# A minibinder on the helical face of a PilT domain protein

The binder covers a mostly helical surface of a PilT protein domain-containing protein from Gammaproteobacteria. One target helix presents a strip of methionine, proline, isoleucine, tryptophan and valine side chains. Next to it lies a patch of leucine, histidine and phenylalanine, and polar and charged residues line the rim. The binder is a 76-residue minibinder with three helices. All structures here are models, and every verdict on whether a substitution helps binding, hurts it or leaves it alone comes from computation, not measurement.

Target sequence: MYLLDTNVISELRKSGTNRLDQNVRRWAESVSAEHLYLSVITMAELEMGVLSLERRDPQQAMPLRIWLNQVVKTHFQGRILDITQNVASHYAQINVPNRVAVMDGLIAATAMANNLVVVTRNTADFPTVRAINPFEFE

Starting binder sequence: SMTKEEKKKEAKRQLAELKAELKKAEKEAKAGKKGAKKKAKKLKKKLDAMEELFDIFMGFGGVDLDIFFDVMKNFN

The two are predicted to dock like this:
Amino acid sequence: MYLLDTNVISELRKSGTNRLDQNVRRWAESVSAEHLYLSVITMAELEMGVLSLERRDPQQAMPLRIWLNQVVKTHFQGRILDITQNVASHYAQINVPNRVAVMDGLIAATAMANNLVVVTRNTADFPTVRAINPFEFE
Amino acid sequence: SMTKEEKKKEAKRQLAELKAELKKAEKEAKAGKKGAKKKAKKLKKKLDAMEELFDIFMGFGGVDLDIFFDVMKNFN
Repeated sequence: MYLLDTNVISELRKSGTNRLDQNVRRWAESVSAEHLYLSVITMAELEMGVLSLERRDPQQAMPLRIWLNQVVKTHFQGRILDITQNVASHYAQINVPNRVAVMDGLIAATAMANNLVVVTRNTADFPTVRAINPFEFE
Repeated sequence: SMTKEEKKKEAKRQLAELKAELKKAEKEAKAGKKGAKKKAKKLKKKLDAMEELFDIFMGFGGVDLDIFFDVMKNFN
């Protein structure tokens, strides 16, 4: 069971092309889509990115808006995890004695509360949980 | 109603048609025809967006191409 961070779900947008990272493709083919989860924090990061592009160039943003609203939200329906009281408890534990970045800490806490492996390009950002980097998958 | 494969073929046909329109507008702009440079710029933006949308729909998610056709029709 896997929790995808923003970099990984953004790369998977290329899955219909030959431009998808070969290691990410092999990793994605090795897992079941039903075992992939997102945090509401990742959804917020994706929304912020689309909103920013819409301000600069709404026509260029249109495919990404459709991808987020029609593909991501539909495909992950029922597997987008909220920040619950249990998640908040894990988040507090992560931040004592040493604070972590807020967004990464909330993603890590979500993974801890739900027994998920974080899937990220930057495993060093998630020292308190099991994390894998699909860009380095064999 | 069209099958998924028939929709894919039609979407590719519409992209090819849009590419041909862009090439024509670019040729006219090179020849100095009034308004052709602005037309070519608009067609390039439309083609880039529609190609990206097609690629998204060919990836994971299995989304209905009717959205692609609606966007192609209404893109200005």

In the starting model, binder helix 2 lies across the strip. Its A49, E52, L53 and I56 gather around target P63, with L53 also reaching target I66 and I56 reaching target R13 and W67. Binder F57 rests on target I66, binder D55 lies against target T17, and binder K45 forms a salt bridge with target D57.

In the loop that follows, binder F60 packs against target L12, H75 and F76 while its backbone hydrogen bonds to target S15, and binder V63 touches target V71. Helix 3 sets binder I67 against target I66 and Q70, and binder V71 against target M62. At the tail, binder F75 covers target Q59 and M62, and the backbone of binder N76 hydrogen bonds to target Q59.

Each step makes one substitution in the binder and is compared with the running best, which at first is the starting design.

## The end of helix 2 and the loop beyond it

Step 1 makes V63M, which performs on a par with the starting design in silico. The loop valine touches target V71, and the longer methionine reaches target Q70 as well. Nearby, binder F57 and F60 both gain contact with target V71, and the backbone hydrogen bond to target S15 passes from binder F60 to G59. The loop seems able to absorb a longer side chain, but the extra contact brings no predicted benefit, and valine stays.

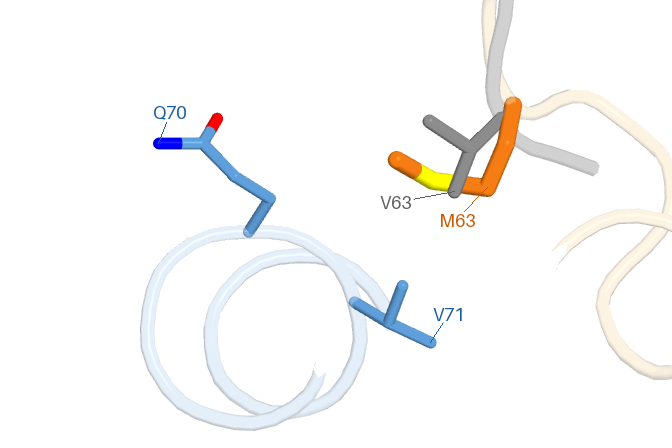
Binder substitution V63M near target Q70 and V71, with the old side chain in gray, the new one in orange and the target's residues in blue. Only one of the repeated predictions is pictured each time, with dashes for its possible hydrogen bonds; a bond that most other predictions lack is treated as absent in the text.

In step 2, F60Q underperforms the running best in silico. The phenylalanine lies against target L12, H75 and F76, whereas the glutamine variant cannot be placed on the target with confidence, so it has no contacts to compare. A flexible, polar amide is probably a poor replacement for a flat ring in such nonpolar surroundings. F60 is retained.

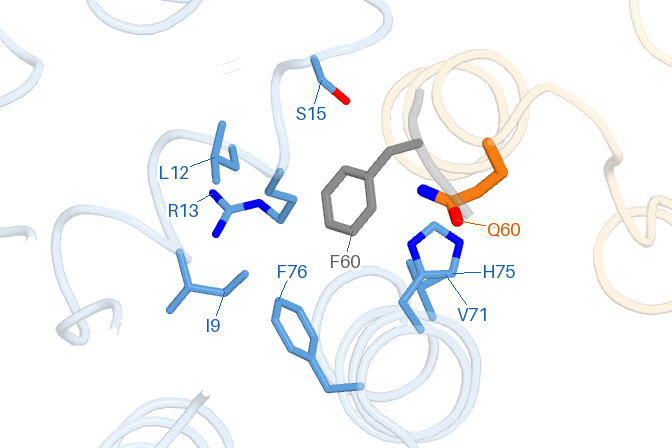
F60Q in the binder, shown with target I9, L12, R13, S15, V71, H75 and F76.

Step 3 introduces F57L, and the variant outperforms the running best in silico by a wide margin. The phenylalanine on helix 2 packs against target I66, while the leucine makes no consistent contact with the target, so the contacts do not explain the gain. One possibility is that the ring crowds the junction of helix 2, the loop and the target, and that leucine, smaller and well suited to a helix, lets these settle together. L57 is carried forward in the new running best.

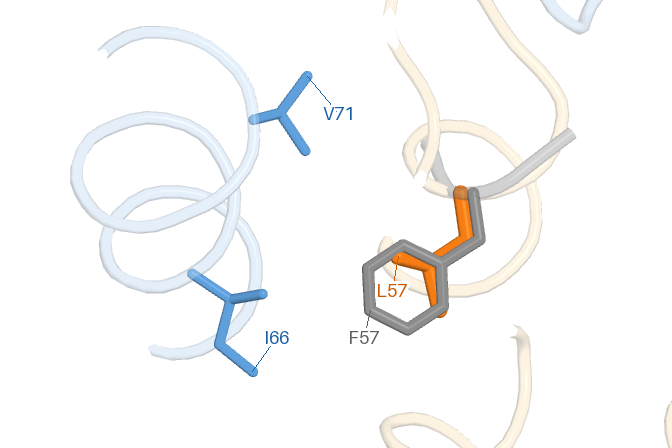
Binder position 57 with the F57L substitution, beside target I66 and V71.

G61P, in step 4, underperforms in silico. The loop glycine only grazes target V71 and H75, and the proline has no lasting target contact. The neighbouring binder F60 also loses its packing on target L12 and its backbone hydrogen bond to target S15. Glycine can adopt backbone angles that proline's ring forbids, so the substitution may bend the loop away from the shape that presents F60. The glycine stays.

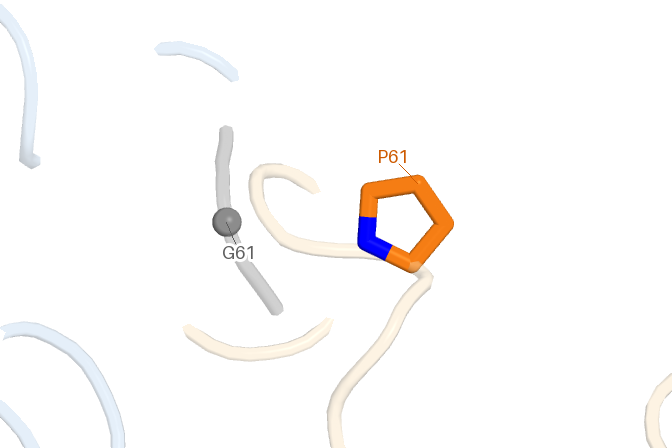
G61P, with the old binder laid onto the new pose and no target residue near enough to be drawn.

Step 5 tries F60W and comes out level with the running best in silico. Tryptophan keeps the phenylalanine's contacts with target L12, H75 and F76 and extends to target I9, R13, W67 and V71. Its side chain hydrogen bonds to the backbone of target L12, and its own backbone bonds to target H75 in place of S15. Binder G61 also gains a backbone hydrogen bond to target H75, and binder E52 a salt bridge with target R13. The patch appears to accept a larger aromatic group, but the broader footprint does not improve the prediction, and F60 remains.

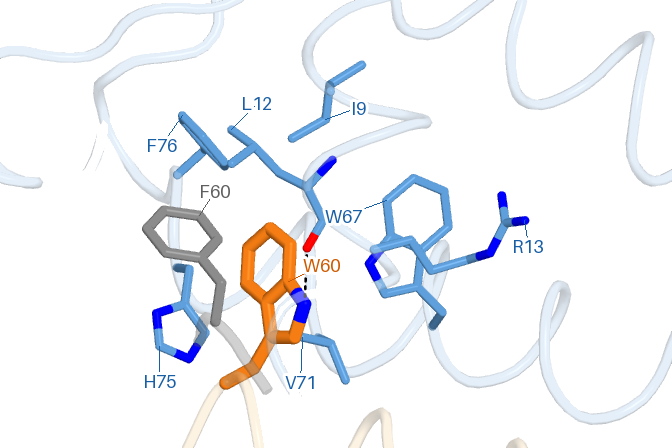
The binder's F60W substitution among target I9, L12, R13, W67, V71, H75 and F76.

## Helix 3, helix 1 and the loop

With I67F in step 6, the design underperforms the running best in silico. Both side chains pack from helix 3 onto target I66 and Q70, so the ring finds no new partner. Elsewhere, binder E52 gains a salt bridge with target R13, and binder F60 loses contact with target L12. These distant changes suggest that the bulkier residue shifts how the binder sits, though they do not establish the cause of the decline. I67 is kept.

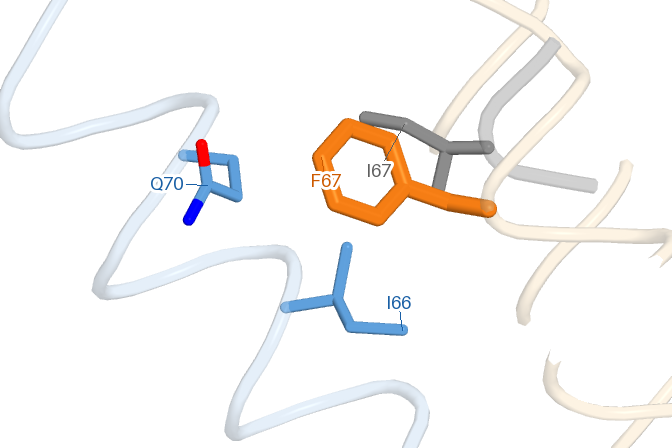
I67F on the binder, next to target I66 and Q70.

Step 7, E26Q, neither outperforms nor underperforms in silico. This position is on binder helix 1, and neither glutamate nor glutamine stays in contact with the target. Removing a charge while keeping nearly the same shape is a mild change away from the interface, which fits the result. The running best keeps E26.

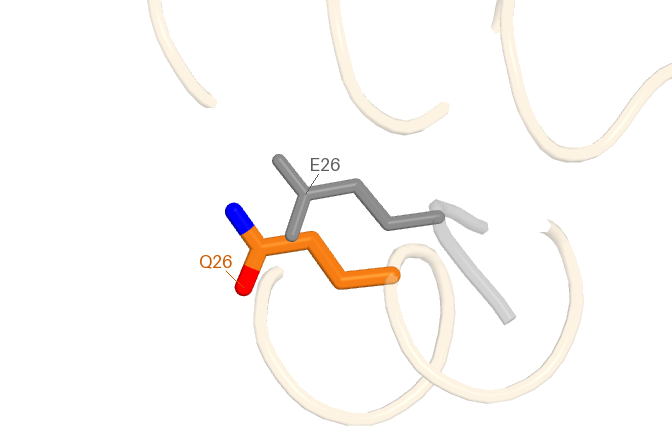
The binder's E26Q substitution, with no target residue close enough to be drawn.

Step 8 returns to V63M, now alongside L57, and it matches the running best in silico. In this background the valine only brushes target Q70, while methionine packs against both target Q70 and V71. As in step 1, more contact at this loop position leaves predicted binding about where it was, which suggests that the position contributes little. V63 stays.

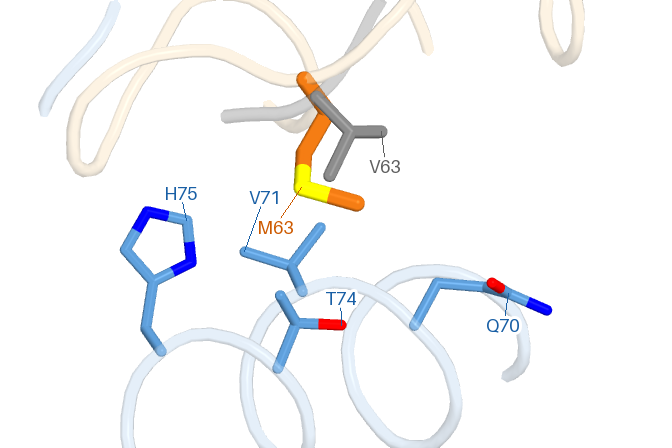
V63M in the binder, drawn with target Q70, V71, T74 and H75.

In step 9 the substitution is F60L, which underperforms in silico. Leucine packs against target V71 and H75, but gives up the phenylalanine's contacts with target L12 and F76 and the backbone hydrogen bond to target S15. Being hydrophobic is apparently not enough here. The shorter, branched side chain seems unable to span the patch as an aromatic ring does, and it is not adopted.

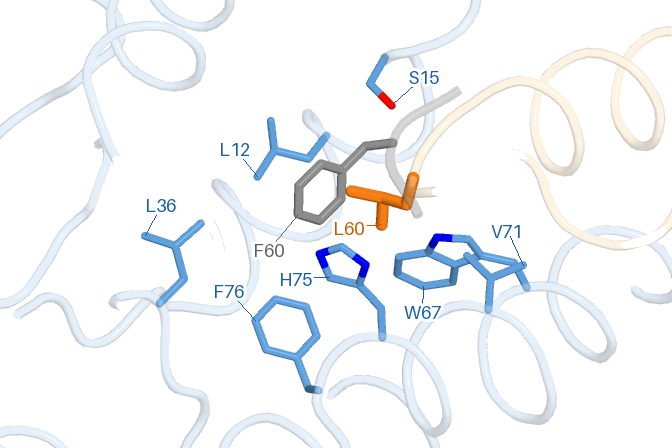
F60L on the binder loop, with target L12, S15, L36, W67, V71, H75 and F76.

## Along the target strip and the neighbouring patch

Step 10 makes L53F, and the variant underperforms heavily in silico. The leucine on helix 2 fits against target P63 and I66, in the middle of the strip. With phenylalanine, the modelling yields no reliable arrangement of the complex. A reasonable inference is that the two helices approach too closely here to admit a rigid ring. L53 stays in the running best.

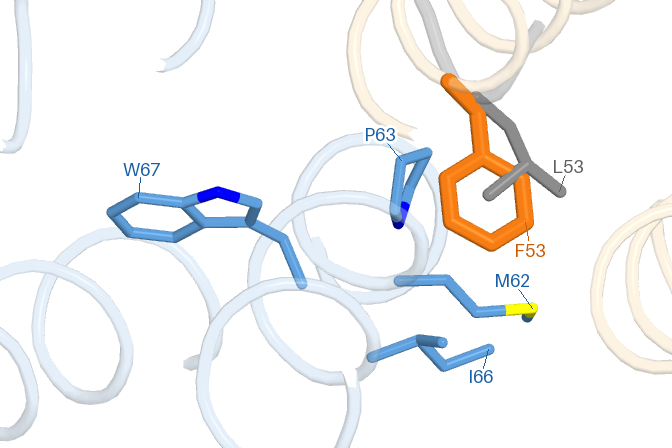
The binder substitution L53F, shown with target M62, P63, I66 and W67.

F60K follows in step 11 and underperforms by a large margin in silico. The backbone hydrogen bond to target S15 survives, but the packing against target L12, H75 and F76 is gone. Lysine offers no flat face, and its charged tip would be costly to bury among nonpolar residues. The backbone bond alone is evidently unable to preserve predicted binding, and phenylalanine is retained.

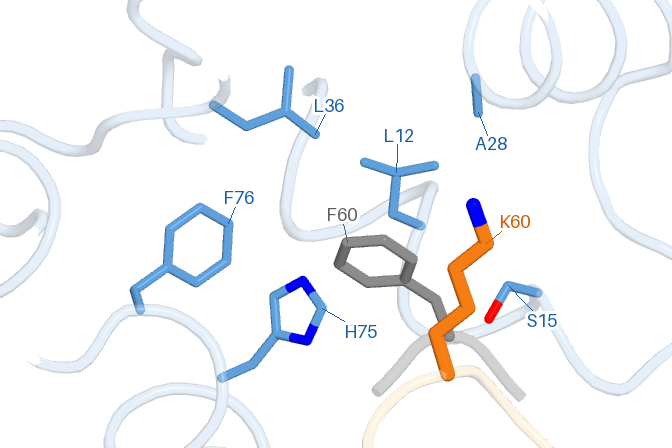
F60K in the binder, alongside target L12, S15, A28, L36, H75 and F76.

Step 12 shortens a side chain in the binder's tail with F75A, and the design holds even with the running best in silico. The phenylalanine packs on target Q59 and M62, while alanine has no persistent target contact. Unlike the ring at binder position 60, this one seems dispensable, perhaps because it sits near a mobile chain end. With no predicted gain from removing it, F75 stays.

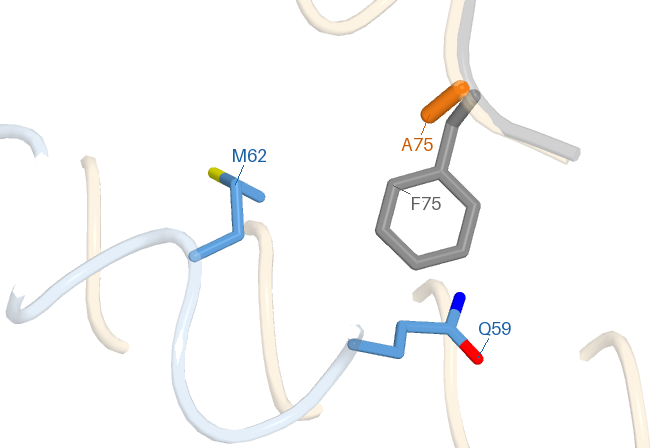
The binder's F75A substitution near target Q59 and M62.

In step 13, V71A on binder helix 3 outperforms the running best in silico. Alanine packs against target M62 just as valine does, while binder F60 loses its contact with target L12. These changes do not account for the gain by themselves. Alanine favors a helix more than the branched valine does, and its smaller size may let helix 3 sit more comfortably against the target. A71 joins L57 in the new running best.

In this model, binder F60 packs against target A33 and L36 as well as H75 and F76. Binder L53 also reaches target M62, and binder D55 forms a salt bridge with target R19.

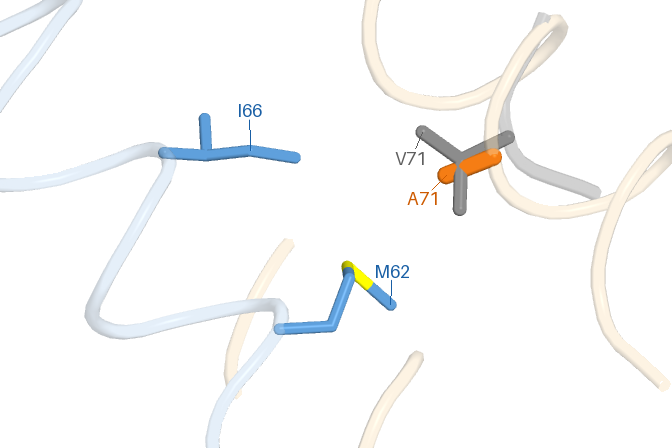
V71A on the binder, beside target M62 and I66.

## The loop at position 60

Step 14 tests F60W in the design carrying L57 and A71, and the two are comparable in silico. Phenylalanine's contacts with target A33 and L36 give way to tryptophan's with target I9, L12, R13, W67 and V71, while target H75 and F76 stay covered. Tryptophan again hydrogen bonds to the backbone of target L12, and its own backbone bonds to target H75 instead of S15. Binder D55 loses its salt bridge with target R19. The two rings appear to be similarly good ways of occupying the patch, and F60 is kept.

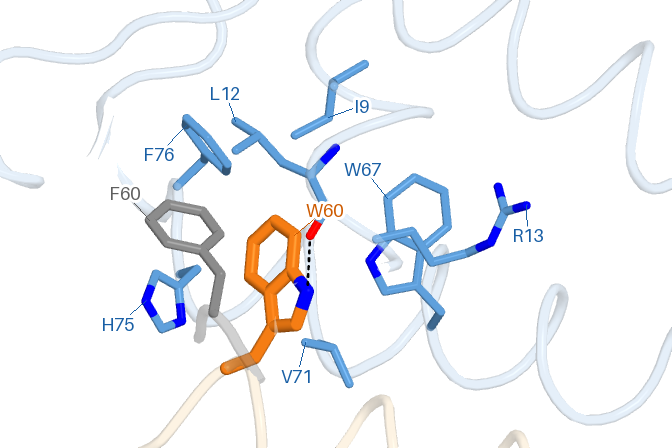
Binder F60W surrounded by target I9, L12, R13, W67, V71, H75 and F76.

F60Y, in step 15, sharply underperforms the running best in silico. Tyrosine packs only against target V71 and H75, losing the contacts with target A33, L36 and F76 and the backbone hydrogen bond to target S15. Size alone is an unlikely cause, since tryptophan is tolerated. More plausibly, the hydroxyl at the ring's tip finds no partner where phenylalanine sits and displaces the ring, whereas tryptophan's polar group has the backbone of target L12 to bond with. The substitution is dropped.

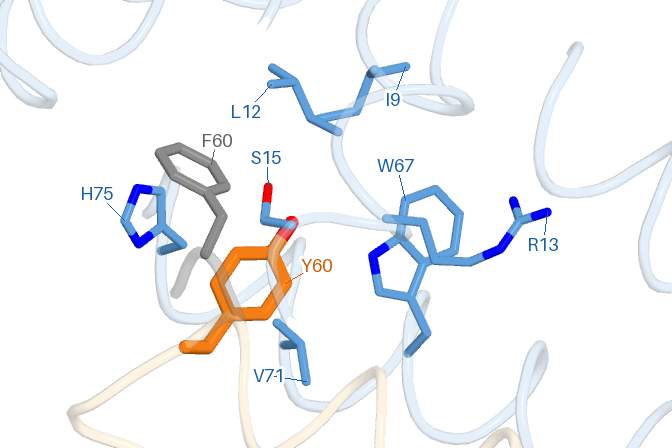
F60Y in the binder, drawn with target I9, L12, R13, S15, W67, V71 and H75.

## The surface around target M62

Step 16 makes L53Y, which underperforms severely in silico. The leucine nestles against target M62, P63 and I66, and the tyrosine variant has no dependable modelled position on the target. Tyrosine brings the same rigid ring as the phenylalanine of step 10, plus a hydroxyl, so the result is consistent with a shortage of room. L53 is retained.

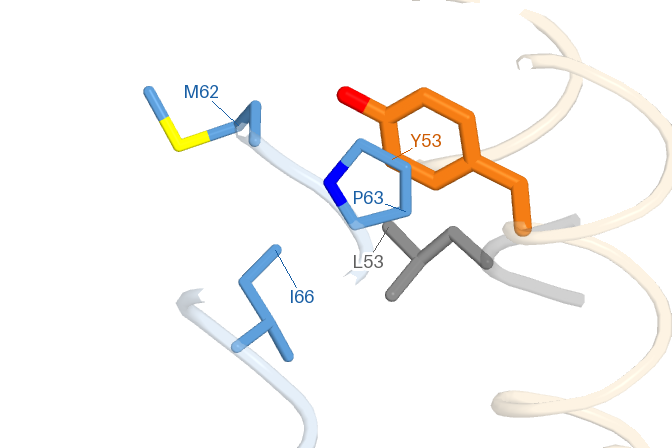
The binder's L53Y substitution by target M62, P63 and I66.

In step 17, F75G underperforms in silico. The tail loses its packing on target Q59 and M62, while binder A49 picks up contact with target Q59. Alanine gives up the same packing in step 12 without a penalty, so the missing ring is probably not the whole reason. Glycine's extra backbone freedom may loosen the end of the binder, although the two variants also differ at binder position 71. F75 remains.

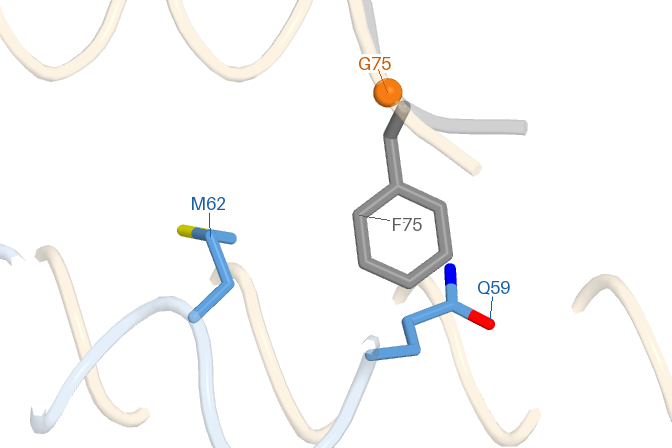
F75G in the binder's tail, with target Q59 and M62.

Step 18 revisits L53F, this time with A71 present, and it underperforms by a wide margin in silico. Leucine's packing on target M62, P63 and I66 again gives way to a complex that cannot be modelled with confidence. Trimming binder position 71, which also faces target M62, does not appear to make room for a ring at position 53. Leucine stays.

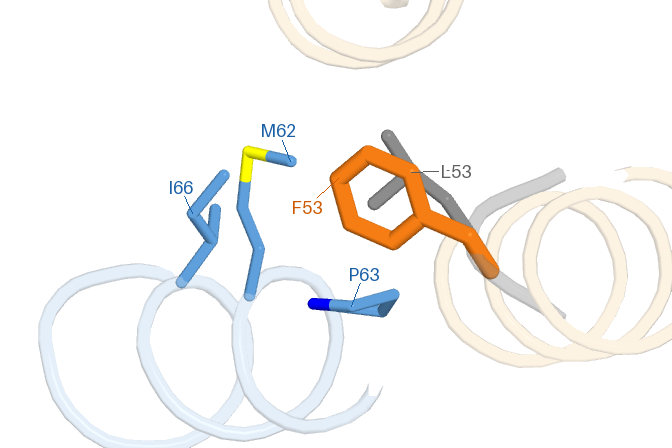
L53F on binder helix 2, near target M62, P63 and I66.

Step 19 tries A71L, and the design greatly underperforms the running best in silico. Alanine touches target M62, and leucine reaches target I66 as well. Despite this added contact, the predicted order at the position is alanine, then valine, then leucine. Leucine forms helices readily, so bulk is the likelier problem, perhaps because it wedges helix 3 against the strip. A71 is kept.

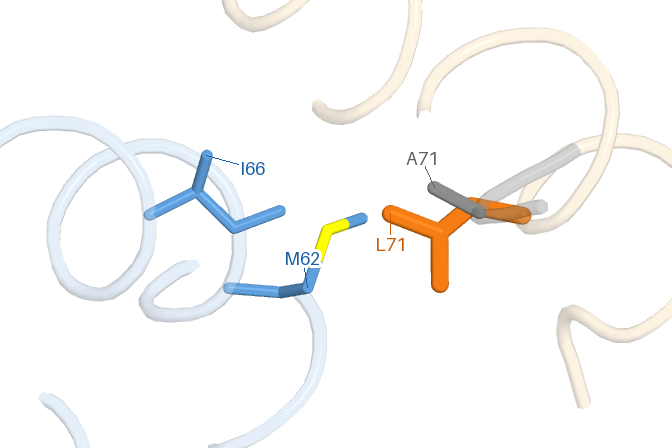
The binder substitution A71L beside target M62 and I66.

## The resulting design

The best design overall is the one from step 13, carrying F57L and V71A. It far outperforms the starting design in silico, and its interface is predicted with confidence.

Final binder sequence: SMTKEEKKKEAKRQLAELKAELKKAEKEAKAGKKGAKKKAKKLKKKLDAMEELFDILMGFGGVDLDIFFDAMKNFN

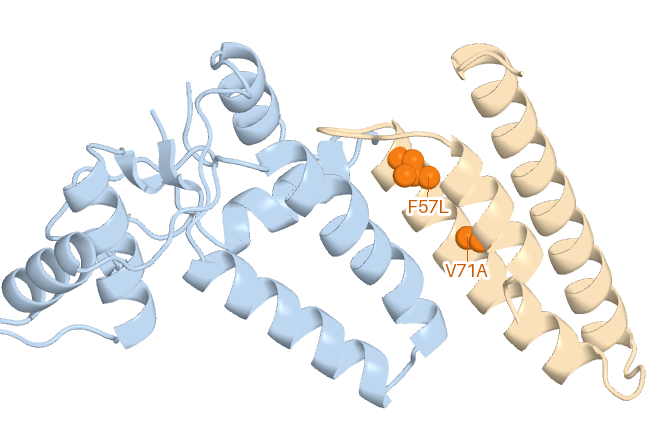
The whole final complex, with the target in pale blue, the binder in pale orange and the side chains that differ from the start as orange spheres.

## What this target wants from a binder

The predictions favor compact, nonpolar side chains along the strip formed by target M62, P63 and I66. Binder position 53 appears central, and it prefers leucine to phenylalanine or tyrosine. Leucine also beats phenylalanine at binder position 57, isoleucine beats it at position 67, and alanine is the best residue tried at position 71. Both adopted substitutions shrink a side chain, so added bulk on this face is the main thing to avoid, even when it adds contact.

At the patch around target H75 and F76, the predictions favor a large hydrophobic ring at binder position 60, either phenylalanine or tryptophan. Glutamine, lysine, leucine and tyrosine all fare worse. The adjacent binder G61 is best left free of proline.

Binder position 63 tolerates methionine, position 26 glutamine and position 75 alanine, though glycine at 75 is disfavored. The modelled interface also includes binder A49, E52 and I56 around target P63, the salt bridges from binder K45 to target D57 and from binder D55 to target R19, and the backbone hydrogen bond from binder N76 to target Q59. None of these binder residues is varied here, so their individual contributions to predicted binding remain untested.